Client: The target is a Sel1 repeat family protein from an unclassified Nitrospira.

Target sequence: MGRIEAGSINEPTPAHAPAKKPSSYPNPDAQLAKRGDAFAQYRLGKYYANQKGRHAQESISWYKKSSTGLRRLAEAGNGQAMYVLGVMYAYGRGVTRNTAEARHWLSEAVRQNVTAAQPVLDGLEAKQTVNHKAKHRGPAHTSPR

Starting minibinder: NAVARFERVFISIYMIVLRLKRQLAAAGPADRANTRFFLDESKDTLRYSRRDLLQAIAEQAEEEEEEEEEQ

Structure prediction before any mutation:
């Protein structure tokens, strides 16, 4: 940290950009998403996922919108849409987490040679084996209320 | 064993991320955006896989401590 403070790239221009720069920046995915591009809708949802507060609601909304178009593309044989839709169900992105839906779409993506789908599918199977242990309820501590 | 299962998953996605980085570096304009899409998604999967692996390692350590106490 302190090795470059002196002589840094501190130009004489004011750098007091508003804190809302990401919200006001023209996002190419925003235009595509408004036109119905399902992959752009998904990417925009992820962009807002890195923004807490009221941006979290926008993330969920865009993810949910993307799932409609991604499902159509997946049913039409688009392997990339199968993969992303499967990931959405695996992690609950804009949809309620659903392992059965995730396994279905990820398996179809693998059949379409989308190799990135396989480790997600393998992770679901591995997690299914130990999912009960992650439940956190110890034998001595119960919450009657 | 759970550690071995999650370790295989972690290594698998790690290798996919490396492959996608190479593909992105060599991608022409027509493939670049698509390759970035898969790379970005695969990095998330890698992060989740690491979390699951670390949890499995911690649970194995607890089981080993319990077995030593039963001796």
């Amino acid at each position: 940290m302190g090795r470059i403070e002196a002589g840094s790239i501190n130009e004489p221009t004011p750098a007091h950009a508003p804190a809302k720069k990401p919200s006001s920046y023209p996002n190419p995915d925003a235009q595509l998403a408004k036109r119905g591009d399902a992959f752009a809708q998904y990417r925009l949802g992820k962009y807002y996922a890195n923004q807490k507060g009221r941006h979290a609601q926008e993330s969920i909304s865009w993810y949910k919108k993307s799932s409609t178009g991604l499902r159509r593309l997946a049913e039409a044989g688009n392997g990339q849409a199968m993969y992303v839709l499967g990931v959405m169900y695996a992690y609950g992105r804009g949809v309620t987490r659903n392992t059965a839906e995730a396994r279905h779409w990820l398996s179809e993506a693998v059949r379409q040679n989308v190799t990135a789908a396989q480790p997600v599918l393998d992770g679901l199977e591995a997690k299914q084996t130990v999912n009960h242990k992650a439940k956190h309820r110890g034998p001595a501590h119960t919450s009657p209320r | 064993n759970a550690v071995a299962r999650f370790e295989r998953v972690f290594i698998s996605i790690y290798m996919i991320v490396l492959r996608l980085k190479r593909q992105l570096a060599a991608a022409g304009p027509a493939d670049r955006a698509n390759t970035r899409f898969f790379l970005d998604e695969s990095k998330d999967t890698l992060r989740y896989s690491r979390r699951d692996l670390l949890q499995a390692i911690a649970e194995q350590a607890e089981e080993e401590e319990e077995e030593e106490e039963e001796q």

Consultant: None of these binders has been made or tested, so every structure and binding effect here is a prediction.

Client: What does F38L+E59K+E63R do to the starting binder?

Consultant: Predicted binding stays about the same, so the start remains the baseline. All three edits lie in the binder's second helix. F38 rests against the target's Q80, Y83 and V114, while the smaller leucine keeps only Y83, apparently enough. Position 59 stays off the interface, and R63 comes near the target's like-charged R137.

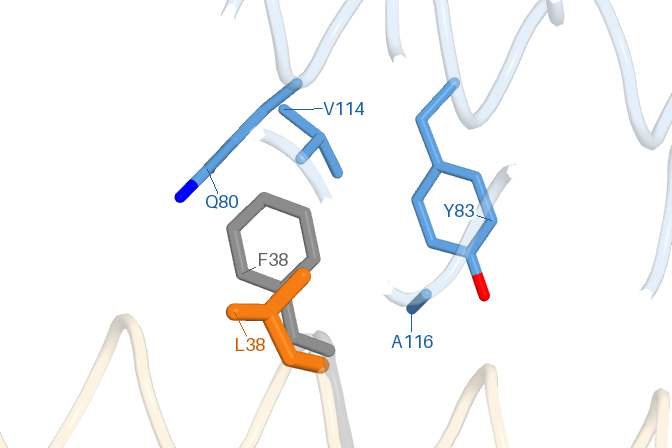
F38L beside target Q80, Y83, V114 and A116, with the old side chain gray, the new one orange and target residues blue. These views use one predicted model apiece and draw its polar contacts as dashes; only those that persist from model to model count as bonds in the text.

Client: And R5N+F38L?

Consultant: This too leaves predicted binding essentially unchanged. In the first helix, R5 lies against the target's T129, whereas the shorter asparagine only grazes A126. L38 again keeps just Y83. Neither original side chain seems essential.

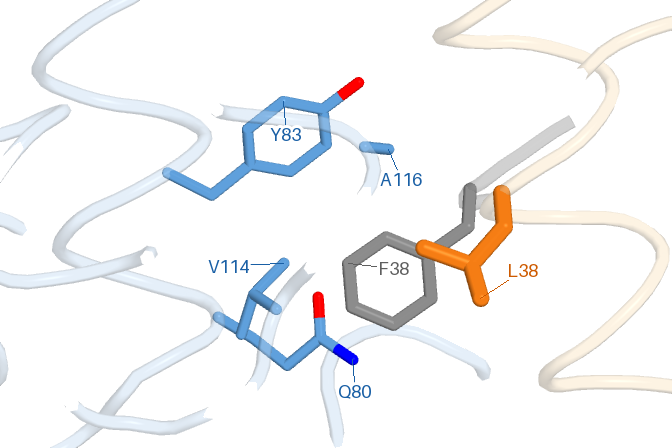
F38L with target Q80, Y83, V114 and A116.

Client: What about S12K+I16M?

Consultant: The pair is predicted to strengthen binding and becomes the baseline. Both sit in the first helix. S12 hardly reaches the target's P119, but the long, positive lysine forms a salt bridge with the target's D122. Flexible methionine keeps isoleucine's contact with P119 and adds A116. Either edit could be responsible, or both.

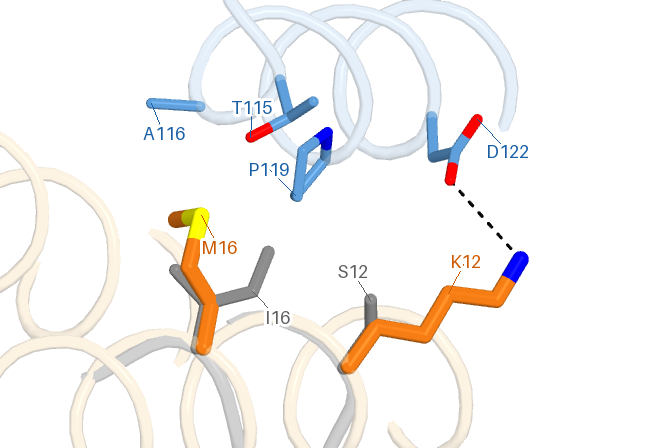
I16M and S12K with target T115, A116, P119 and D122, the old binder laid onto the new pose.

Client: How does I13H+Y48H+E67Q compare with that?

Consultant: It is predicted to strengthen binding further, and all three edits carry forward into the new baseline. In the first helix, histidine keeps I13's contact with the target's P119, adds V120, and hydrogen bonds to the P119 backbone, which an isoleucine side chain cannot do. In the second, H48 preserves tyrosine's contact with the target's Y91 and hydrogen bond to R93. Position 67 stays clear of the target. Binder N34 loses its hydrogen bond to Q80, while T45 gains contact with V87. H13 is a plausible source of the gain, though it is not isolated.

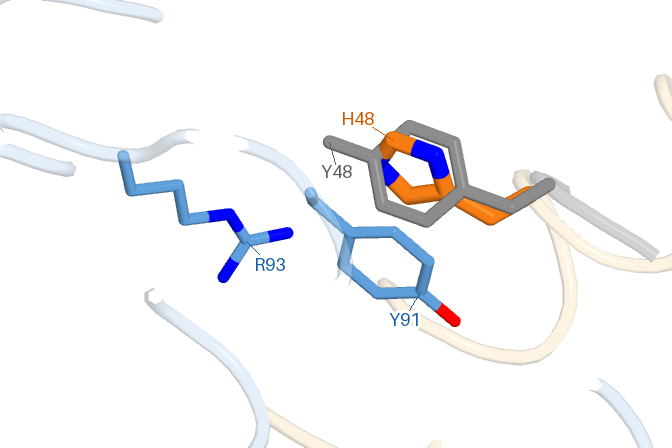
Y48H with target Y91 and R93.

Client: What happens with H13F+D44E+T45H?

Consultant: These edits are predicted to weaken binding. F13 still meets the target's P119 and V120 but cannot make the backbone hydrogen bond. In the second helix, E44 forms salt bridges to the target's K46 and R93, where D44 bridges only to R93. H45 keeps threonine's contacts and adds hydrogen bonds to Y83 and Y91, but H48 loses its bond to R93. The lost bonds may outweigh the new ones, or the larger side chains may fit less comfortably.

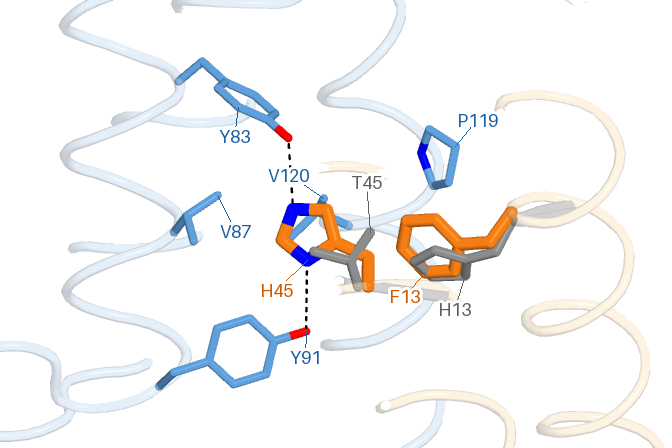
T45H and H13F with target Y83, V87, Y91, P119 and V120, the old binder laid onto the new pose.

Client: What about R5N+F37L+E41D?

Consultant: The prediction is weaker binding than the baseline. N5 leaves the target, and in the second helix L37 trades phenylalanine's contacts with the target's Q80 and V84 for Y42 and R43. Nearby E41 lies against the target's Y42 and Y83, hydrogen bonds to Y42, and forms salt bridges with K46 and R93. Aspartate keeps all of this, but its shorter reach may strain the fit: binder T45 loses V87, and H48 loses its bond to R93. Since R5N was tolerated earlier, I suspect the other two edits.

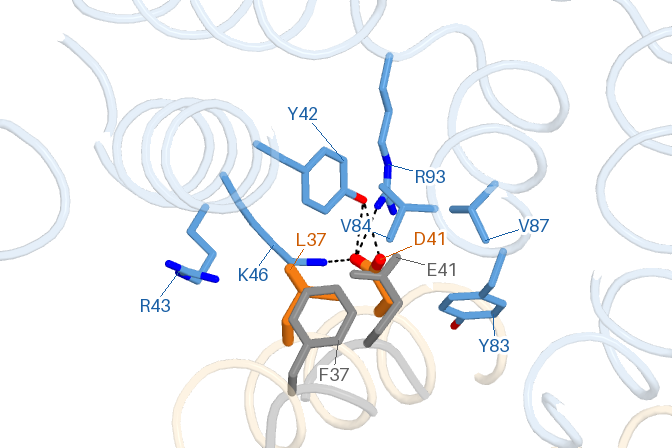
E41D and F37L with target Y42, R43, K46, Y83, V84, V87 and R93.

Client: And F38Q+E41D?

Consultant: That combination is also predicted to weaken binding. Polar glutamine only brushes the target's Q80, Y83 and V114, so position 38 may need a hydrophobic side chain, such as phenylalanine or leucine. D41 keeps its salt bridges and adds a hydrogen bond to Y83, yet H48 again loses its bond to R93. Either edit could carry the cost.

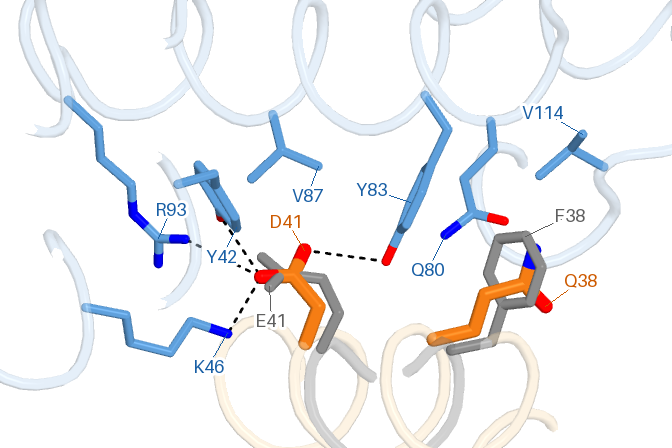
E41D and F38Q with target Y42, K46, Q80, Y83, V87, R93 and V114.

Client: What does R5K+M16K+E41R do?

Consultant: It is predicted to weaken binding severely. The binder cannot be placed reliably, so the new contacts are unknown. R5K conserves charge, but M16K puts a charge where methionine covers the target's T115, A116 and P119. E41R brings a positive side chain to the site between the target's positive K46 and R93, making repulsion a likely contributor.

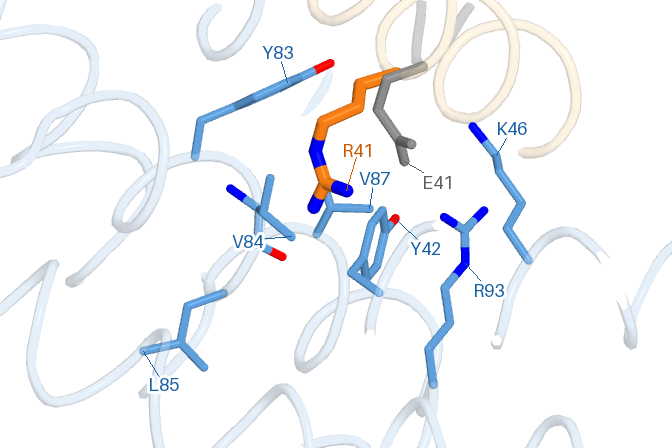
E41R with target Y42, K46, Y83, V84, L85, V87 and R93, the variant laid onto the earlier design's pose.

Client: How about H13I+E41L+S42W?

Consultant: Predicted binding weakens sharply, again with no trustworthy placement. Leucine cannot replace E41's salt bridges or hydrogen bond. Its neighbor S42 just skims the target's Y83 and A116, and tryptophan may be too bulky there. I13 gives up the backbone hydrogen bond, but the starting binder docks with that residue, so it is unlikely to explain this alone.

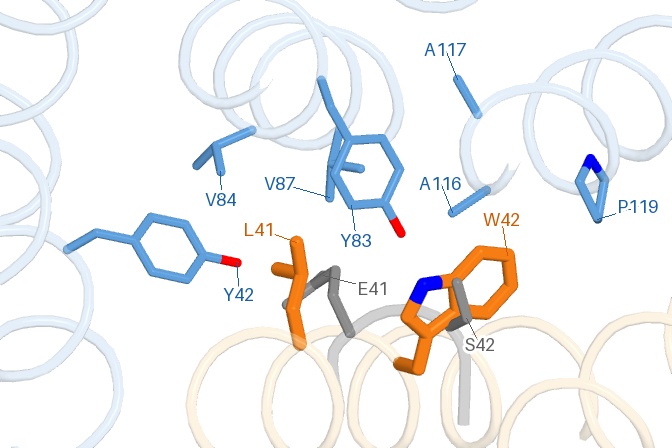
E41L and S42W with target Y42, Y83, V84, V87, A116, A117 and P119.

Client: And R19K+E63K?

Consultant: There is no appreciable change in predicted binding, and the baseline stands. At position 19, in the first helix, arginine and lysine both merely graze the target's T115. Position 63 has no lasting contact with either charge.

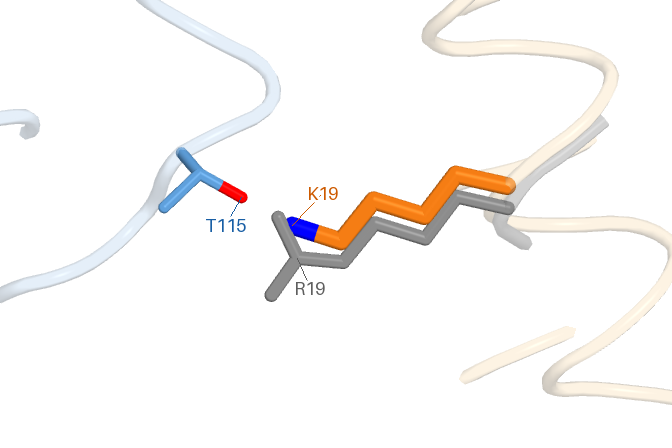
R19K with target T115.

Client: What comes of R19L+F37V?

Consultant: Together they are predicted to weaken binding. L19 gives up only a faint contact with the target's T115. V37 loses phenylalanine's hold on Q80 and V84 and scarcely reaches R43. The missing ring is the likelier cause, since valine covers much less surface.

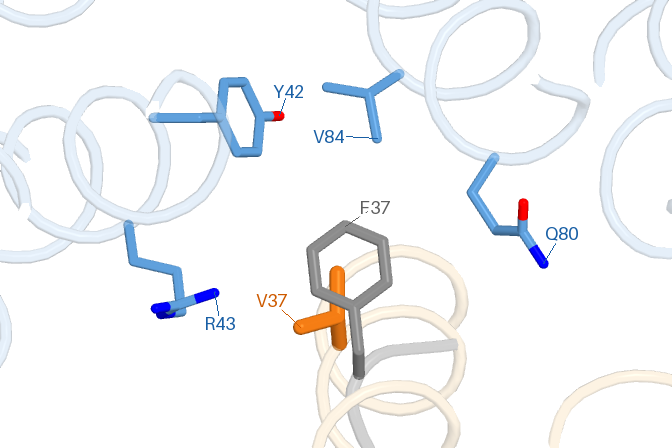
F37V with target Y42, R43, Q80 and V84.

Client: What about V9A+K12L?

Consultant: This design is predicted to weaken binding. In the first helix, V9 fits against the target's D122 and G123, while alanine only brushes G123. L12 still touches D122 but cannot form a salt bridge, and it loses P119. The binder moves on the target, and H13 loses both its backbone hydrogen bond and V120. These neighboring binder residues seem to position one another.

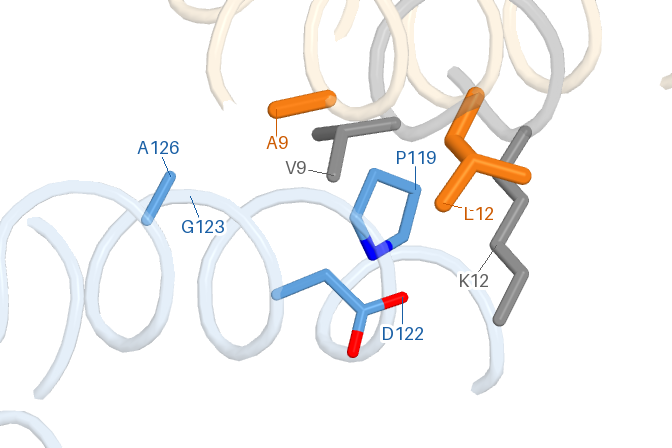
K12L and V9A with target P119, D122, G123 and A126.

Client: And F6M+H48M?

Consultant: Binding is predicted to stay roughly level, so the baseline is kept. In the first helix, M6 retains phenylalanine's contacts with the target's A126 and K127 but not V130. M48 still lies against Y91, without the hydrogen bond to R93, and binder N34 regains its bond to Q80. Methionine seems to supply enough hydrophobic surface at both sites. The bond from H48 looks dispensable, so its loss probably does not explain the earlier setbacks alone.

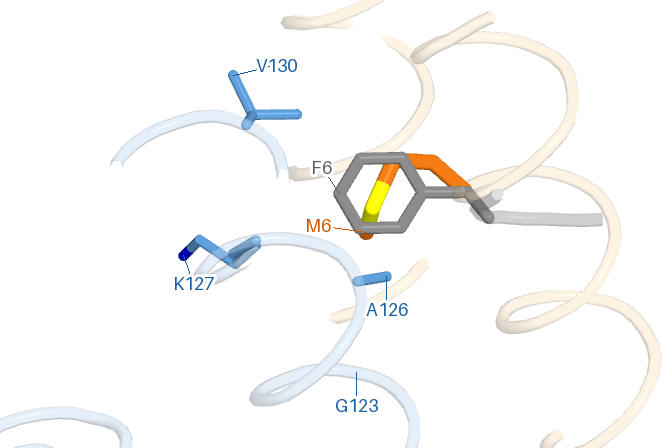
F6M with target G123, A126, K127 and V130.

Client: What does F37L+E41A give?

Consultant: Weaker binding is predicted. L37 keeps the target's V84 and meets F39 in place of Q80. A41 retains only Y83, losing the hydrogen bond to Y42 and the salt bridges to K46 and R93. That leaves a positive patch less well matched, although the smaller side chain at 37 may share the blame.

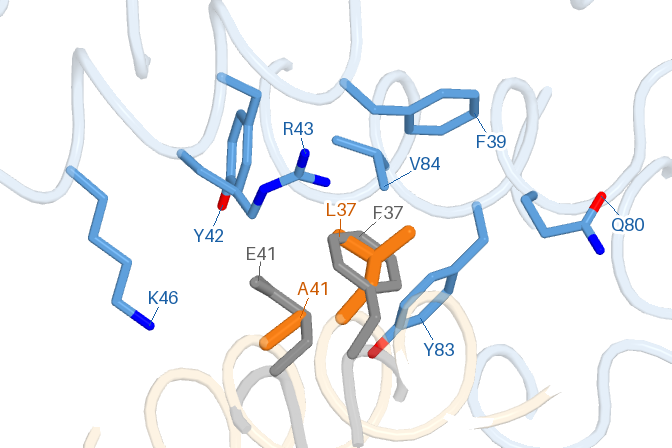
E41A and F37L with target F39, Y42, R43, K46, Q80, Y83 and V84.

Client: How does V9F+D44E fare?

Consultant: It is predicted to weaken binding. F9 keeps valine's contacts and extends to the target's A126, but binder F6 loses A126 and R5 slips off T129, suggesting that the ring crowds its neighbors. E44 makes only glancing contact with the target's K46 and R93, giving up aspartate's salt bridge to R93. Glutamate formed salt bridges here earlier, so its fit seems to depend on the other edits.

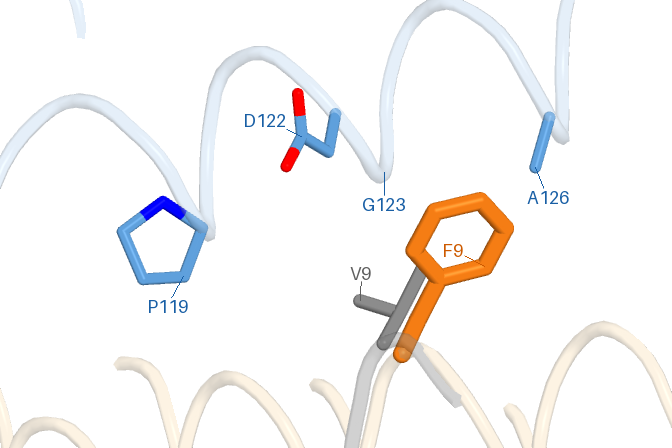
V9F with target P119, D122, G123 and A126.

Client: What about K12I+M16N?

Consultant: These edits are predicted to weaken binding as well. I12 keeps the target's P119 but loses D122 and its salt bridge. The shorter, polar N16 also keeps only P119, letting go of T115 and A116. The binder settles differently, and a hydrogen bond from its R19 to T115 apparently does not compensate.

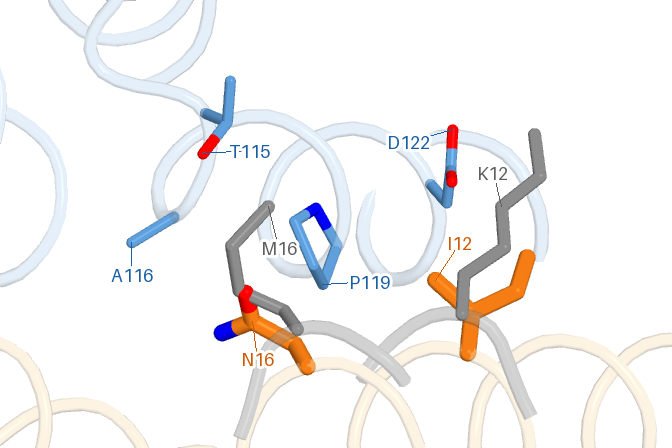
M16N and K12I with target T115, A116, P119 and D122.

Client: And R19G+E63K?

Consultant: Predicted binding is about the same, and the baseline holds. Glycine removes the slight contact with the target's T115, and K63 again has no persistent partner. Tolerance of glycine suggests that side chain 19 contributes little, which supports F37V as the cause of the loss with R19L+F37V.

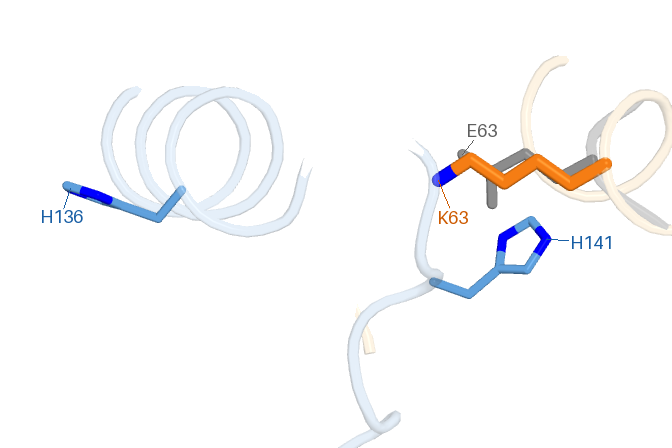
E63K with target H136 and H141.

Client: Which design is best overall?

Consultant: The one carrying S12K+I13H+I16M+Y48H+E67Q. It is predicted to bind more strongly than the start, and its interface is modelled with confidence.

Final sequence: NAVARFERVFIKHYMMVLRLKRQLAAAGPADRANTRFFLDESKDTLRHSRRDLLQAIAEQAEEEEEQEEEQ

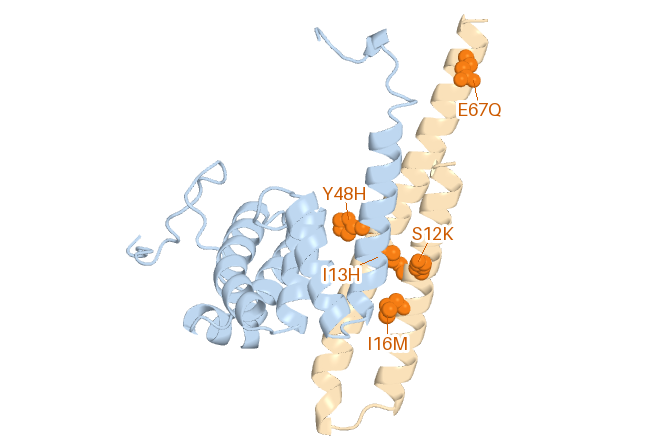
The final complex, with the target pale blue, the binder pale orange and side chains that differ from the start as orange spheres.

Client: What does this target want from a binder?

Consultant: The edits came in groups, so individual preferences are inferences. On the binder's first helix, the predictions favor a medium hydrophobic residue at 9 against the target's G123, lysine at 12 to pair with D122, histidine at 13 for the P119 backbone, and methionine at 16 across T115, A116 and P119.

On the second helix, they favor phenylalanine at 37 against the target's Q80 and V84, and a hydrophobic residue at 38 against Y83. The target's positive K46 and R93 are best matched by glutamate at 41 and aspartate at 44. Threonine suits 45, and histidine or methionine at 48 can cover Y91. Binder positions 5, 19, 59 and 63 look tolerant, and 6 accepts methionine.

The predictions argue against shortening the side chain at 41 or removing its negative charge, shrinking 37, dropping the charge at 12, placing polar residues at 16 or 38, and adding large rings at 9, 42 or 45.